# Antibody substitutions against an HxlR-family regulator

Our target is an HxlR-family DNA-binding transcriptional regulator from Amycolatopsis.

Target sequence: MNDGDVSYRQNLHDLLTLLTGQWTVAIIATLAVGERRFTDLLAEVNETEARLGWISHTKPLSRRVLTDTLRRLEADELVERRADGEHEQFSKVSYRLSPDGRALLGMLRPLASWAGQRRVGGVQPDPH

Starting antibody Fv, each chain numbered sequentially: VH: QVQLVQSGAEVKKPGASVKVSCKASGYSLTSNNIHWVRQAPGQGLEWMGYITPRYGLTKYAQNFQDRVTMTRDTSISTAYMELSRLRSDDTAVYYCARRSLDSGSSDMAYWGQGTTVTVSS VL: DIVMSQSPSSLSASVGDRVTITCKSSQSLSVEGYPDDDLAWYQQKPGKSPKLLIYWASKLESGVPDRFSGSGSGTDFTLTISSLQPEDFATYYCQQNTKPITFGQGTKLEIK

Predicted complex (target, then binder):
Amino acid sequence: MNDGDVSYRQNLHDLLTLLTGQWTVAIIATLAVGERRFTDLLAEVNETEARLGWISHTKPLSRRVLTDTLRRLEADELVERRADGEHEQFSKVSYRLSPDGRALLGMLRPLASWAGQRRVGGVQPDPH
Amino acid sequence: QVQLVQSGAEVKKPGASVKVSCKASGYSLTSNNIHWVRQAPGQGLEWMGYITPRYGLTKYAQNFQDRVTMTRDTSISTAYMELSRLRSDDTAVYYCARRSLDSGSSDMAYWGQGTTVTVSS
Amino acid sequence: DIVMSQSPSSLSASVGDRVTITCKSSQSLSVEGYPDDDLAWYQQKPGKSPKLLIYWASKLESGVPDRFSGSGSGTDFTLTISSLQPEDFATYYCQQNTKPITFGQGTKLEIK
Repeated sequence: MNDGDVSYRQNLHDLLTLLTGQWTVAIIATLAVGERRFTDLLAEVNETEARLGWISHTKPLSRRVLTDTLRRLEADELVERRADGEHEQFSKVSYRLSPDGRALLGMLRPLASWAGQRRVGGVQPDPH
Repeated sequence: QVQLVQSGAEVKKPGASVKVSCKASGYSLTSNNIHWVRQAPGQGLEWMGYITPRYGLTKYAQNFQDRVTMTRDTSISTAYMELSRLRSDDTAVYYCARRSLDSGSSDMAYWGQGTTVTVSS
Repeated sequence: DIVMSQSPSSLSASVGDRVTITCKSSQSLSVEGYPDDDLAWYQQKPGKSPKLLIYWASKLESGVPDRFSGSGSGTDFTLTISSLQPEDFATYYCQQNTKPITFGQGTKLEIK
């Protein structure tokens, strides 16, 4: 009759579903540093992956994948989309983490540390 | 166009539970979080938490964490808030709300009409 | 929790007046790298649901008259009504969303 174990298992599943996608973590981590316009976000994610030697991905983040990922993250309210300009006219669009997106990333920090201790080979990036 | 329609007023005794419904129309319930906010008579607004209807994930305000349960049924586009172990100071209007369609902010632009819950002995 | 303090608690003003309401947070609402603070203003008339006026401290929600404006950053924020209209009689609330949502206690605006 008790659903405690089912609730915990379902919560873990839902968390992993939120983080689904090859580029989701890279995008969230980049936005944690600051608000970015679309093209700057695309470039910065790819520049970071290139600096790391393409360890995690076999090809660059595309505009289509970034668009689809941001759309999903916005629907999940982990990312906010900001329009620059007058309130009825938009010239440029920027992205930032929502308050929940920032909180989620903070809660993932111990998991990232644990994963880093298990990594085989490679040099961890300098946080600065 | 976007509408949040809540269930009707309720009168409860202390120690009972109340479950308020919030039916969404004009959009897909799963595209945004549903927040719950209450307002005691003559008082300000108090945020209770939210549910992410796509996943059923919840975040509760600390004051309510042990007594509130937020759920949804996506097949009928409805979110629910249940508050248990009611006390007289739970007498309030309870609102559901969601973010704007057009702005990118998470602030609450669409509100239900409110559900009055009265807790009296 | 971040405490939001509004001032004044109530005021009376005449149609056409310029009205300002202030909101002060117990902690800075600024986030490094983000240009706009997560501060919103709501209007609530008796017996009605709140109405979002301003988000991100200074952005006007769609359909809100431009006599409403918001300003401020960090811990100090202001809602301004540049020329008060009869329909502006209401209670106004500020809200932060940098941490779990909290509201100011409200400012009741009465029209003389």

All structures and binding effects here are computed estimates that await experimental confirmation.

## 1. Heavy-chain S106L + light-chain E61Q + T98L

Following heavy-chain S106L + light-chain E61Q + T98L, we expect the antibody to bind less tightly. Originally, S106 hydrogen-bonds to target E80, T98 grazes target P99 and R102, and E61 has no steady partner. The mutant cannot be placed reliably, so we cannot assign blame. The starting design remains our parent sequence, the best so far.

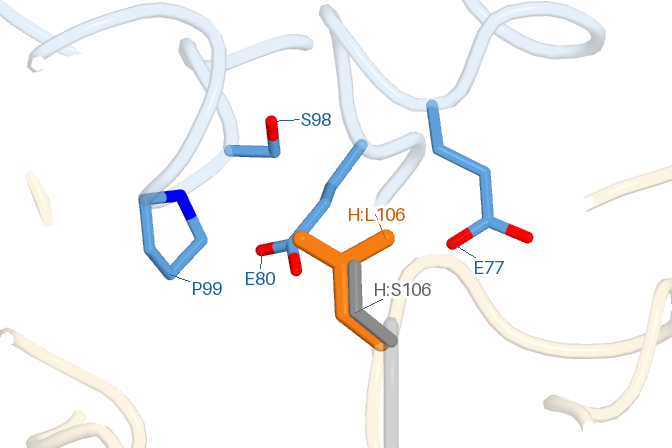
Heavy-chain S106L is overlaid on the parent pose, old side chain gray, new orange, and target E77, E80, S98 and P99 blue. The close-ups each come from a single predicted structure, whose polar contacts are dashed; a bond that most other predictions lack is treated as absent in the text.

## 2. Heavy-chain L57N + G104Y

The heavy-chain L57N + G104Y variant loses a great deal of predicted affinity. In the parent, L57 rests against target D14 and L18, while G104 pairs backbones with target R81. No dependable pose emerges. Lost hydrophobic packing or crowding where glycine sat could be responsible.

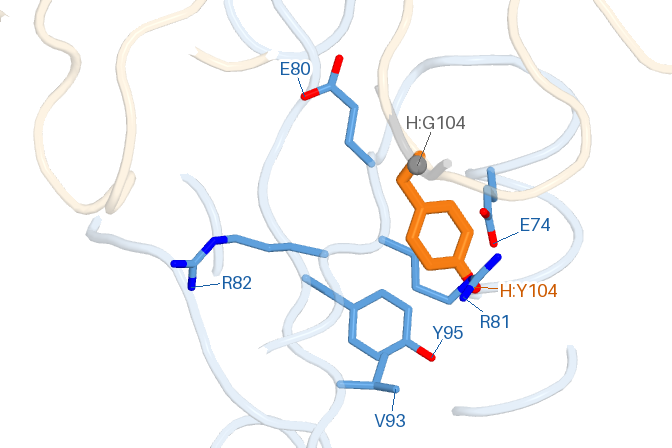
Heavy-chain G104Y is overlaid on the parent pose near target E80, R81 and R82.

## 3. Light-chain N97R

In the light-chain N97R variant, the modelled hold on the target is stronger. This CDR-L3 asparagine lies against target P99, whereas arginine reaches target E80 to form a salt bridge. Light-chain D38 also gains contact with P99. Notice that D38 puts negative charge near E80, so arginine plausibly offsets that repulsion. This becomes the parent sequence.

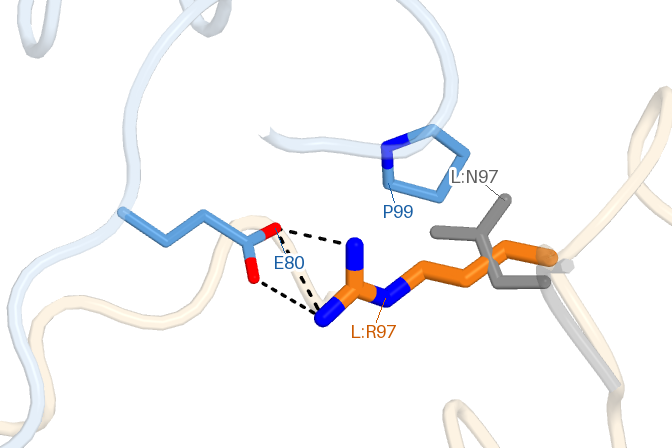
Light-chain N97R appears with target E80 and P99.

## 4. Heavy-chain N33S

My prediction is that heavy-chain N33S leaves binding about unchanged. In CDR-H1, serine keeps asparagine's packing and side-chain hydrogen bond with target E77, but drops the backbone bond. Contacts elsewhere come and go, perhaps balancing out. As with every tie, we keep the parent.

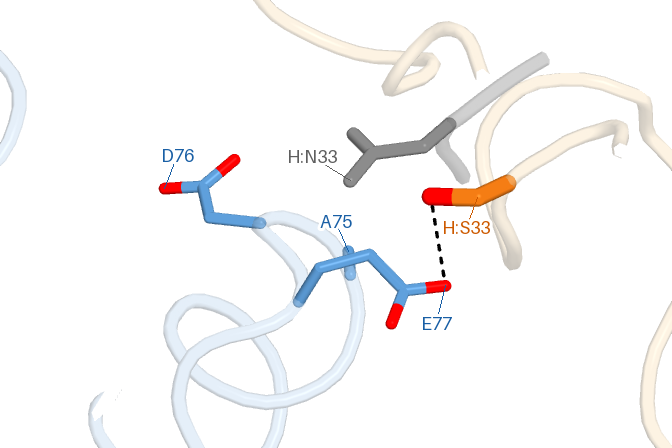
Heavy-chain N33S appears with target A75, D76 and E77.

## 5. Heavy-chain N33F

The computed effect of heavy-chain N33F on binding, judged against the parent sequence, is a reduction. Phenylalanine keeps the backbone bond to target E77 and adds contact with D76, but its ring cannot replace the side-chain hydrogen bond. This acidic patch seems to prefer a polar partner.

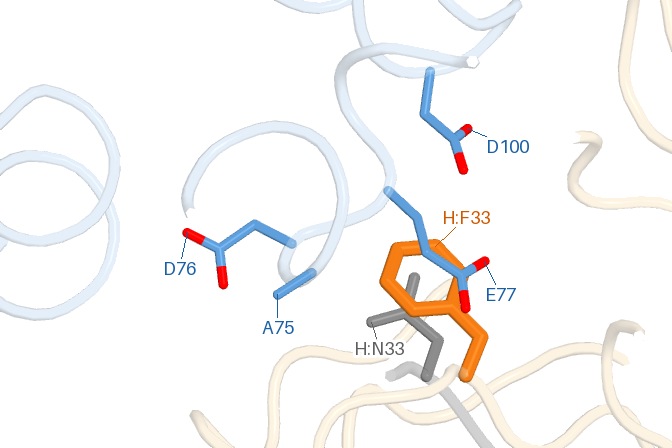
Heavy-chain N33F appears with target D76, E77 and D100.

## 6. Heavy-chain N33R + light-chain P35V

Honestly, the heavy-chain N33R + light-chain P35V mutant looks like a wash in the predictions. Arginine keeps asparagine's partner, target E77, and forms salt bridges with it and D100. Valine, like proline, touches target E35, and adds a backbone hydrogen bond. More contacts need not mean a better design.

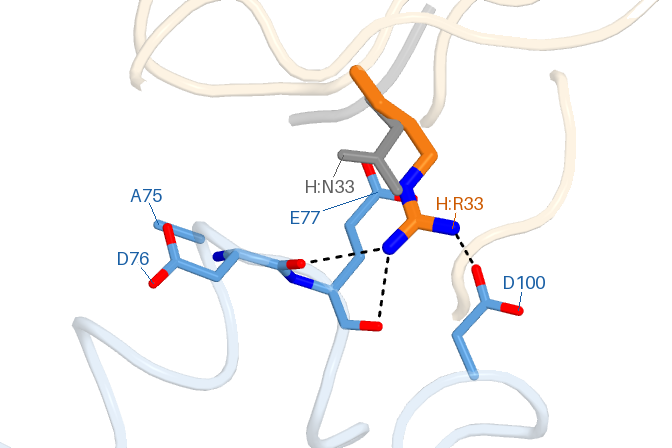
Heavy-chain N33R appears with target D76, E77 and D100.

## 7. Light-chain E32D

Following light-chain E32D, we expect binding about as tight as the parent's. Either acid only brushes target V33, so shortening this CDR-L1 side chain probably matters little.

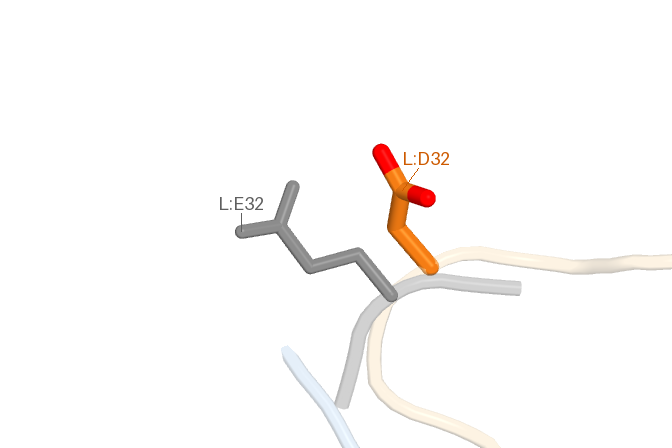
Light-chain E32D has no target residue close enough to draw.

## 8. Heavy-chain D102E + light-chain P35Q

The heavy-chain D102E + light-chain P35Q variant roughly keeps its predicted affinity. Both acids merely skim target R81. Glutamine trades proline's packing against target E35 for a backbone hydrogen bond, and also bonds to target R82, with no evident net benefit.

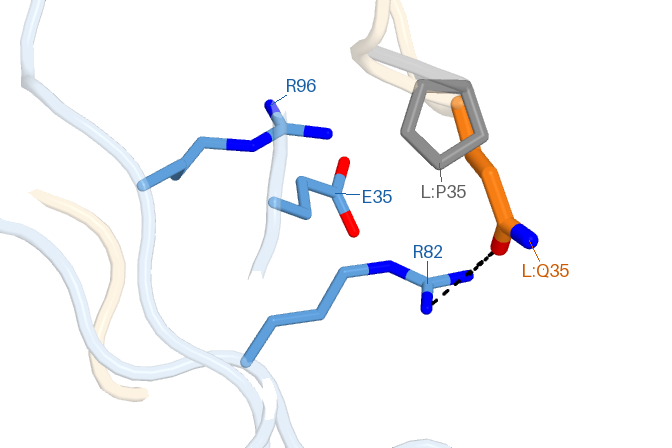
Light-chain P35Q appears with target E35, R82 and R96.

## 9. Heavy-chain R99K

In the heavy-chain R99K variant, the modelled hold is essentially unchanged. Like arginine, lysine in CDR-H3 bonds to the backbone of target E74 and leans on E77. The salt bridge to E77 disappears, suggesting it is dispensable.

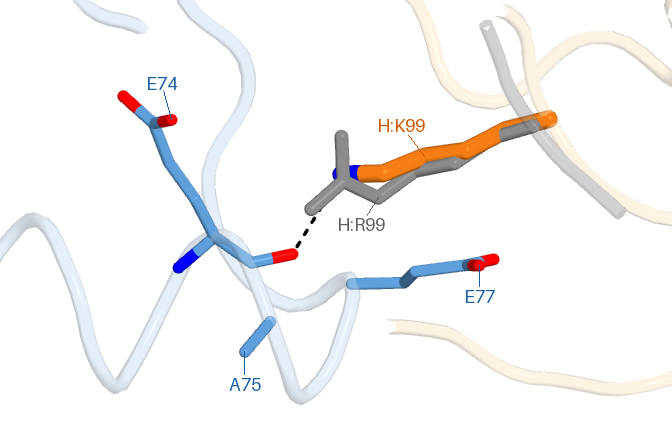
Heavy-chain R99K appears with target E74, A75 and E77.

## 10. Heavy-chain L57D + D102K + G104D

My prediction is that heavy-chain L57D + D102K + G104D greatly weakens binding. The parent's L57 meets target N11 and D14, while D102 grazes target R81 and G104 bonds to its backbone. The mutant's placement is uncertain, though aspartate beside D14 could be repelled. Mutant 2 also replaces L57 and G104, casting suspicion on both without separating them.

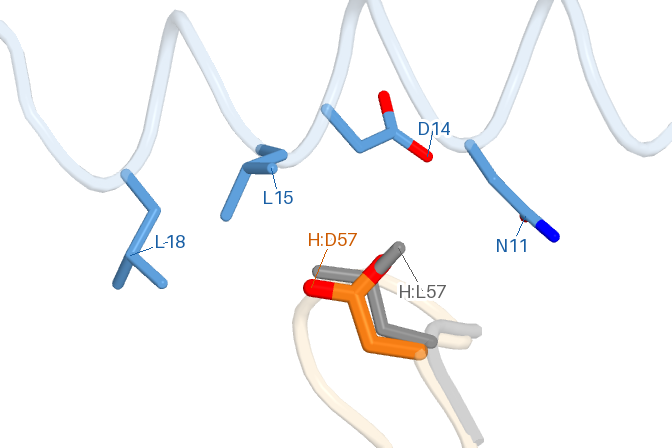
Heavy-chain L57D is overlaid on the parent pose near target N11, D14, L15 and L18.

## 11. Light-chain D38Q + K59D

The computed effect of light-chain D38Q + K59D on binding is a reduction. Both remove like-charge pairings, D38 with target E80 and K59 with target R82. But glutamine, while hydrogen-bonding to E80, gives up a salt bridge to target R102, and D59 finds no stable partner. That bridge may outweigh the relief, though neither substitution is isolated.

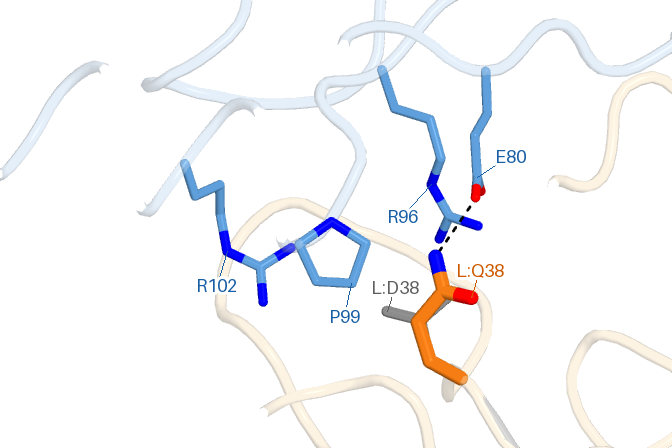
Light-chain D38Q appears with target E80, R96, P99 and R102.

## 12. Heavy-chain Y55I + light-chain P100G

Honestly, the heavy-chain Y55I + light-chain P100G mutant looks like an improvement in predicted binding. In CDR-H2, tyrosine covers target helix residues D14, T17 and L18, and isoleucine keeps the latter two. Neighboring heavy-chain R54 now touches target R72, despite their like charges. Neither proline nor glycine steadily engages the target. Snugger hydrophobic packing or loop flexibility might help, but the contacts don't settle it. We carry both forward.

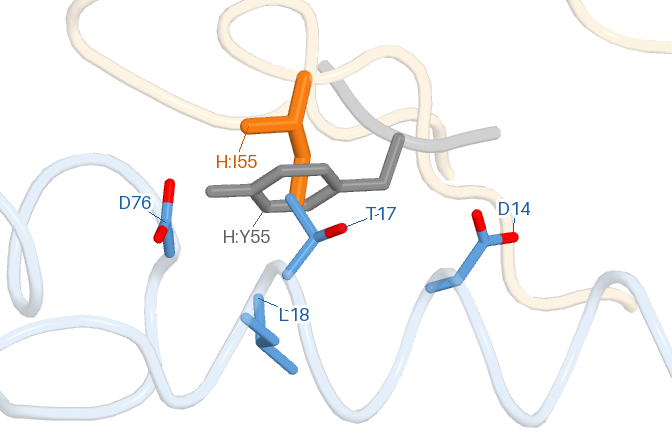
Heavy-chain Y55I appears with target D14, T17, L18 and D76.

## 13. Light-chain Y34L

Following light-chain Y34L, we expect the antibody to bind about as tightly as its new parent. Leucine loses tyrosine's hydrogen bonds to the backbone of target L31 and L97, yet still lies against target R96 and R102. Perhaps that packing is the part that counts.

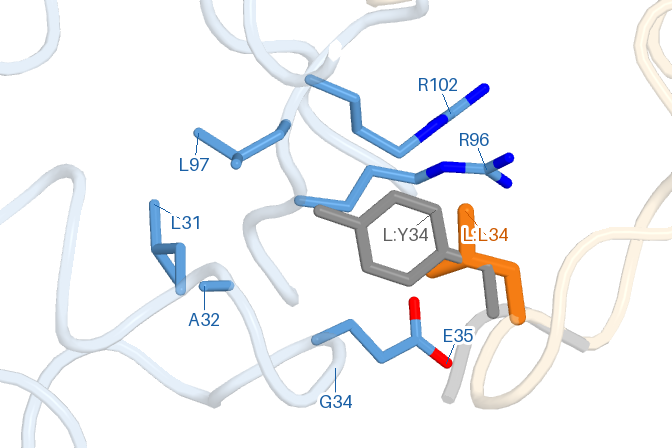
Light-chain Y34L appears with target L31, R96, L97 and R102.

## 14. Heavy-chain D102G + S106L

The heavy-chain D102G + S106L variant keeps about the same predicted affinity. Glycine gives up only a glancing contact with target R81. Leucine exchanges serine's hydrogen bonds to target E80 for packing, which may compensate.

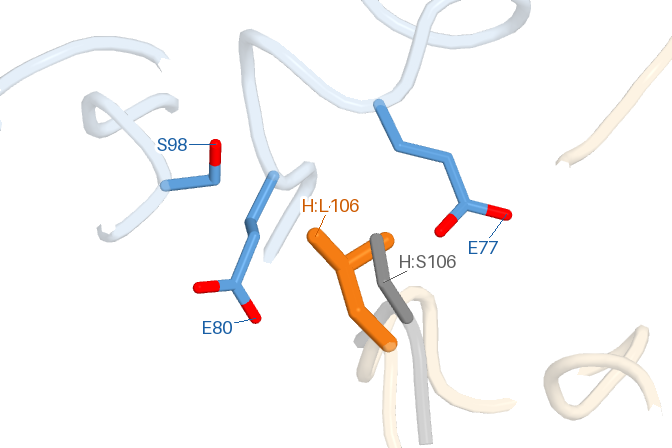
Heavy-chain S106L appears with target E77, E80 and S98.

## 15. Heavy-chain N32G + T52N + S105T

In the heavy-chain N32G + T52N + S105T variant, the modelled hold is stronger. Where T52 simply touches target D76, asparagine's amide hydrogen-bonds to it. Positions 32 and 105 stay peripheral, while heavy-chain L101 gains a backbone hydrogen bond to target R81. The D76 bond is an appealing explanation, but credit belongs to the group. All three enter the parent sequence.

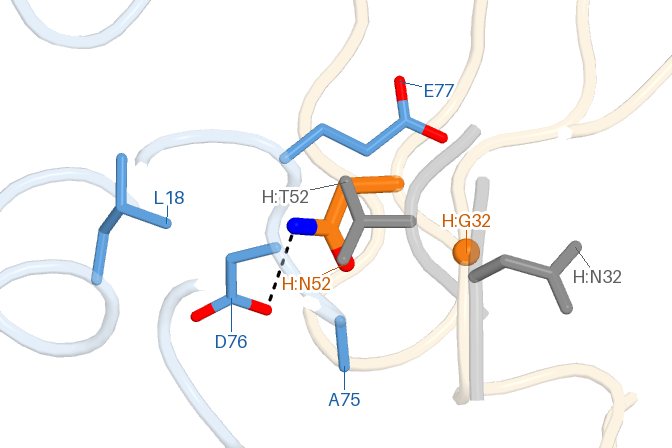
Heavy-chain T52N + N32G appear with target L18, A75, D76 and E77.

## 16. Light-chain D36E

My prediction is that light-chain D36E leaves binding much the same. The longer acid preserves both the salt bridge to target R82 and the backbone hydrogen bond to target R96.

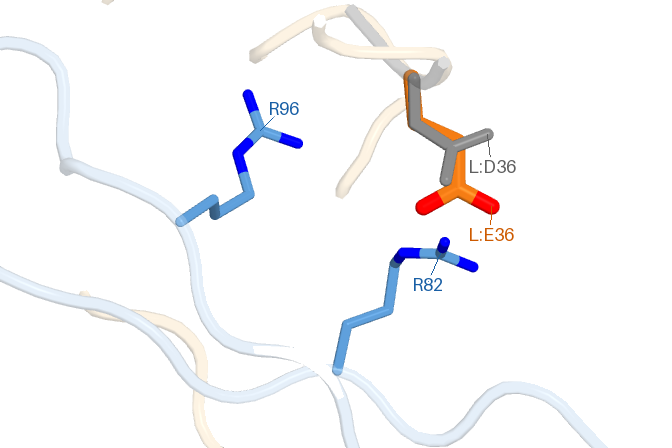
Light-chain D36E appears with target R82 and R96.

## 17. Heavy-chain S106L

The computed effect of heavy-chain S106L alone is roughly neutral. The hydrogen bonds to target E80 go, while packing against E77 and E80 stays. So mutant 1's setback may reflect its light-chain substitutions or its earlier background.

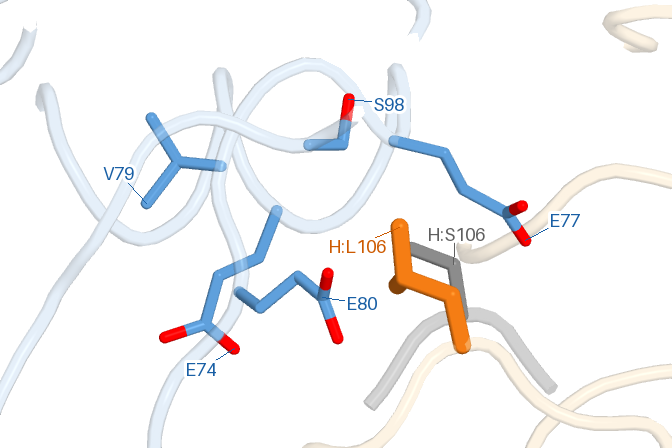
Heavy-chain S106L appears with target E74, E77, V79 and E80.

## What the predictions favor

Our best design carries heavy-chain N32G + T52N + Y55I + S105T and light-chain N97R + P100G. It is predicted to bind far better than the start, with a confidently modelled interface.

Final sequence: VH: QVQLVQSGAEVKKPGASVKVSCKASGYSLTSGNIHWVRQAPGQGLEWMGYINPRIGLTKYAQNFQDRVTMTRDTSISTAYMELSRLRSDDTAVYYCARRSLDSGTSDMAYWGQGTTVTVSS VL: DIVMSQSPSSLSASVGDRVTITCKSSQSLSVEGYPDDDLAWYQQKPGKSPKLLIYWASKLESGVPDRFSGSGSGTDFTLTISSLQPEDFATYYCQQRTKGITFGQGTKLEIK

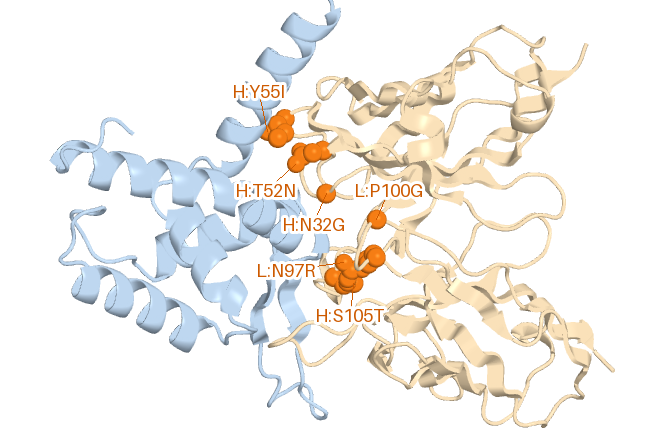
The final complex shows the target pale blue, the antibody pale orange, and substituted side chains as orange spheres.

So what does this target want? Around its acidic D76, E77 and E80, the predictions favor hydrogen-bond donors and positive charge: most clearly arginine at light-chain 97, along with a polar residue at heavy-chain 33 and possibly asparagine at heavy-chain 52. Against the target helix bearing D14, T17 and L18, they lean toward aliphatic side chains at heavy-chain 55 and 57.

For target R82, R96 and R102, the favored design offers acids at light-chain 36 and 38, and packing from light-chain 34, where tyrosine or leucine serves. Heavy-chain Y50, R54 and K59 and light-chain W56 also support the modelled interface, but go untested.

Finally, the predictions argue against phenylalanine at heavy-chain 33, against light-chain D38Q + K59D, and most strongly against making heavy-chain L57 polar while giving G104 a side chain.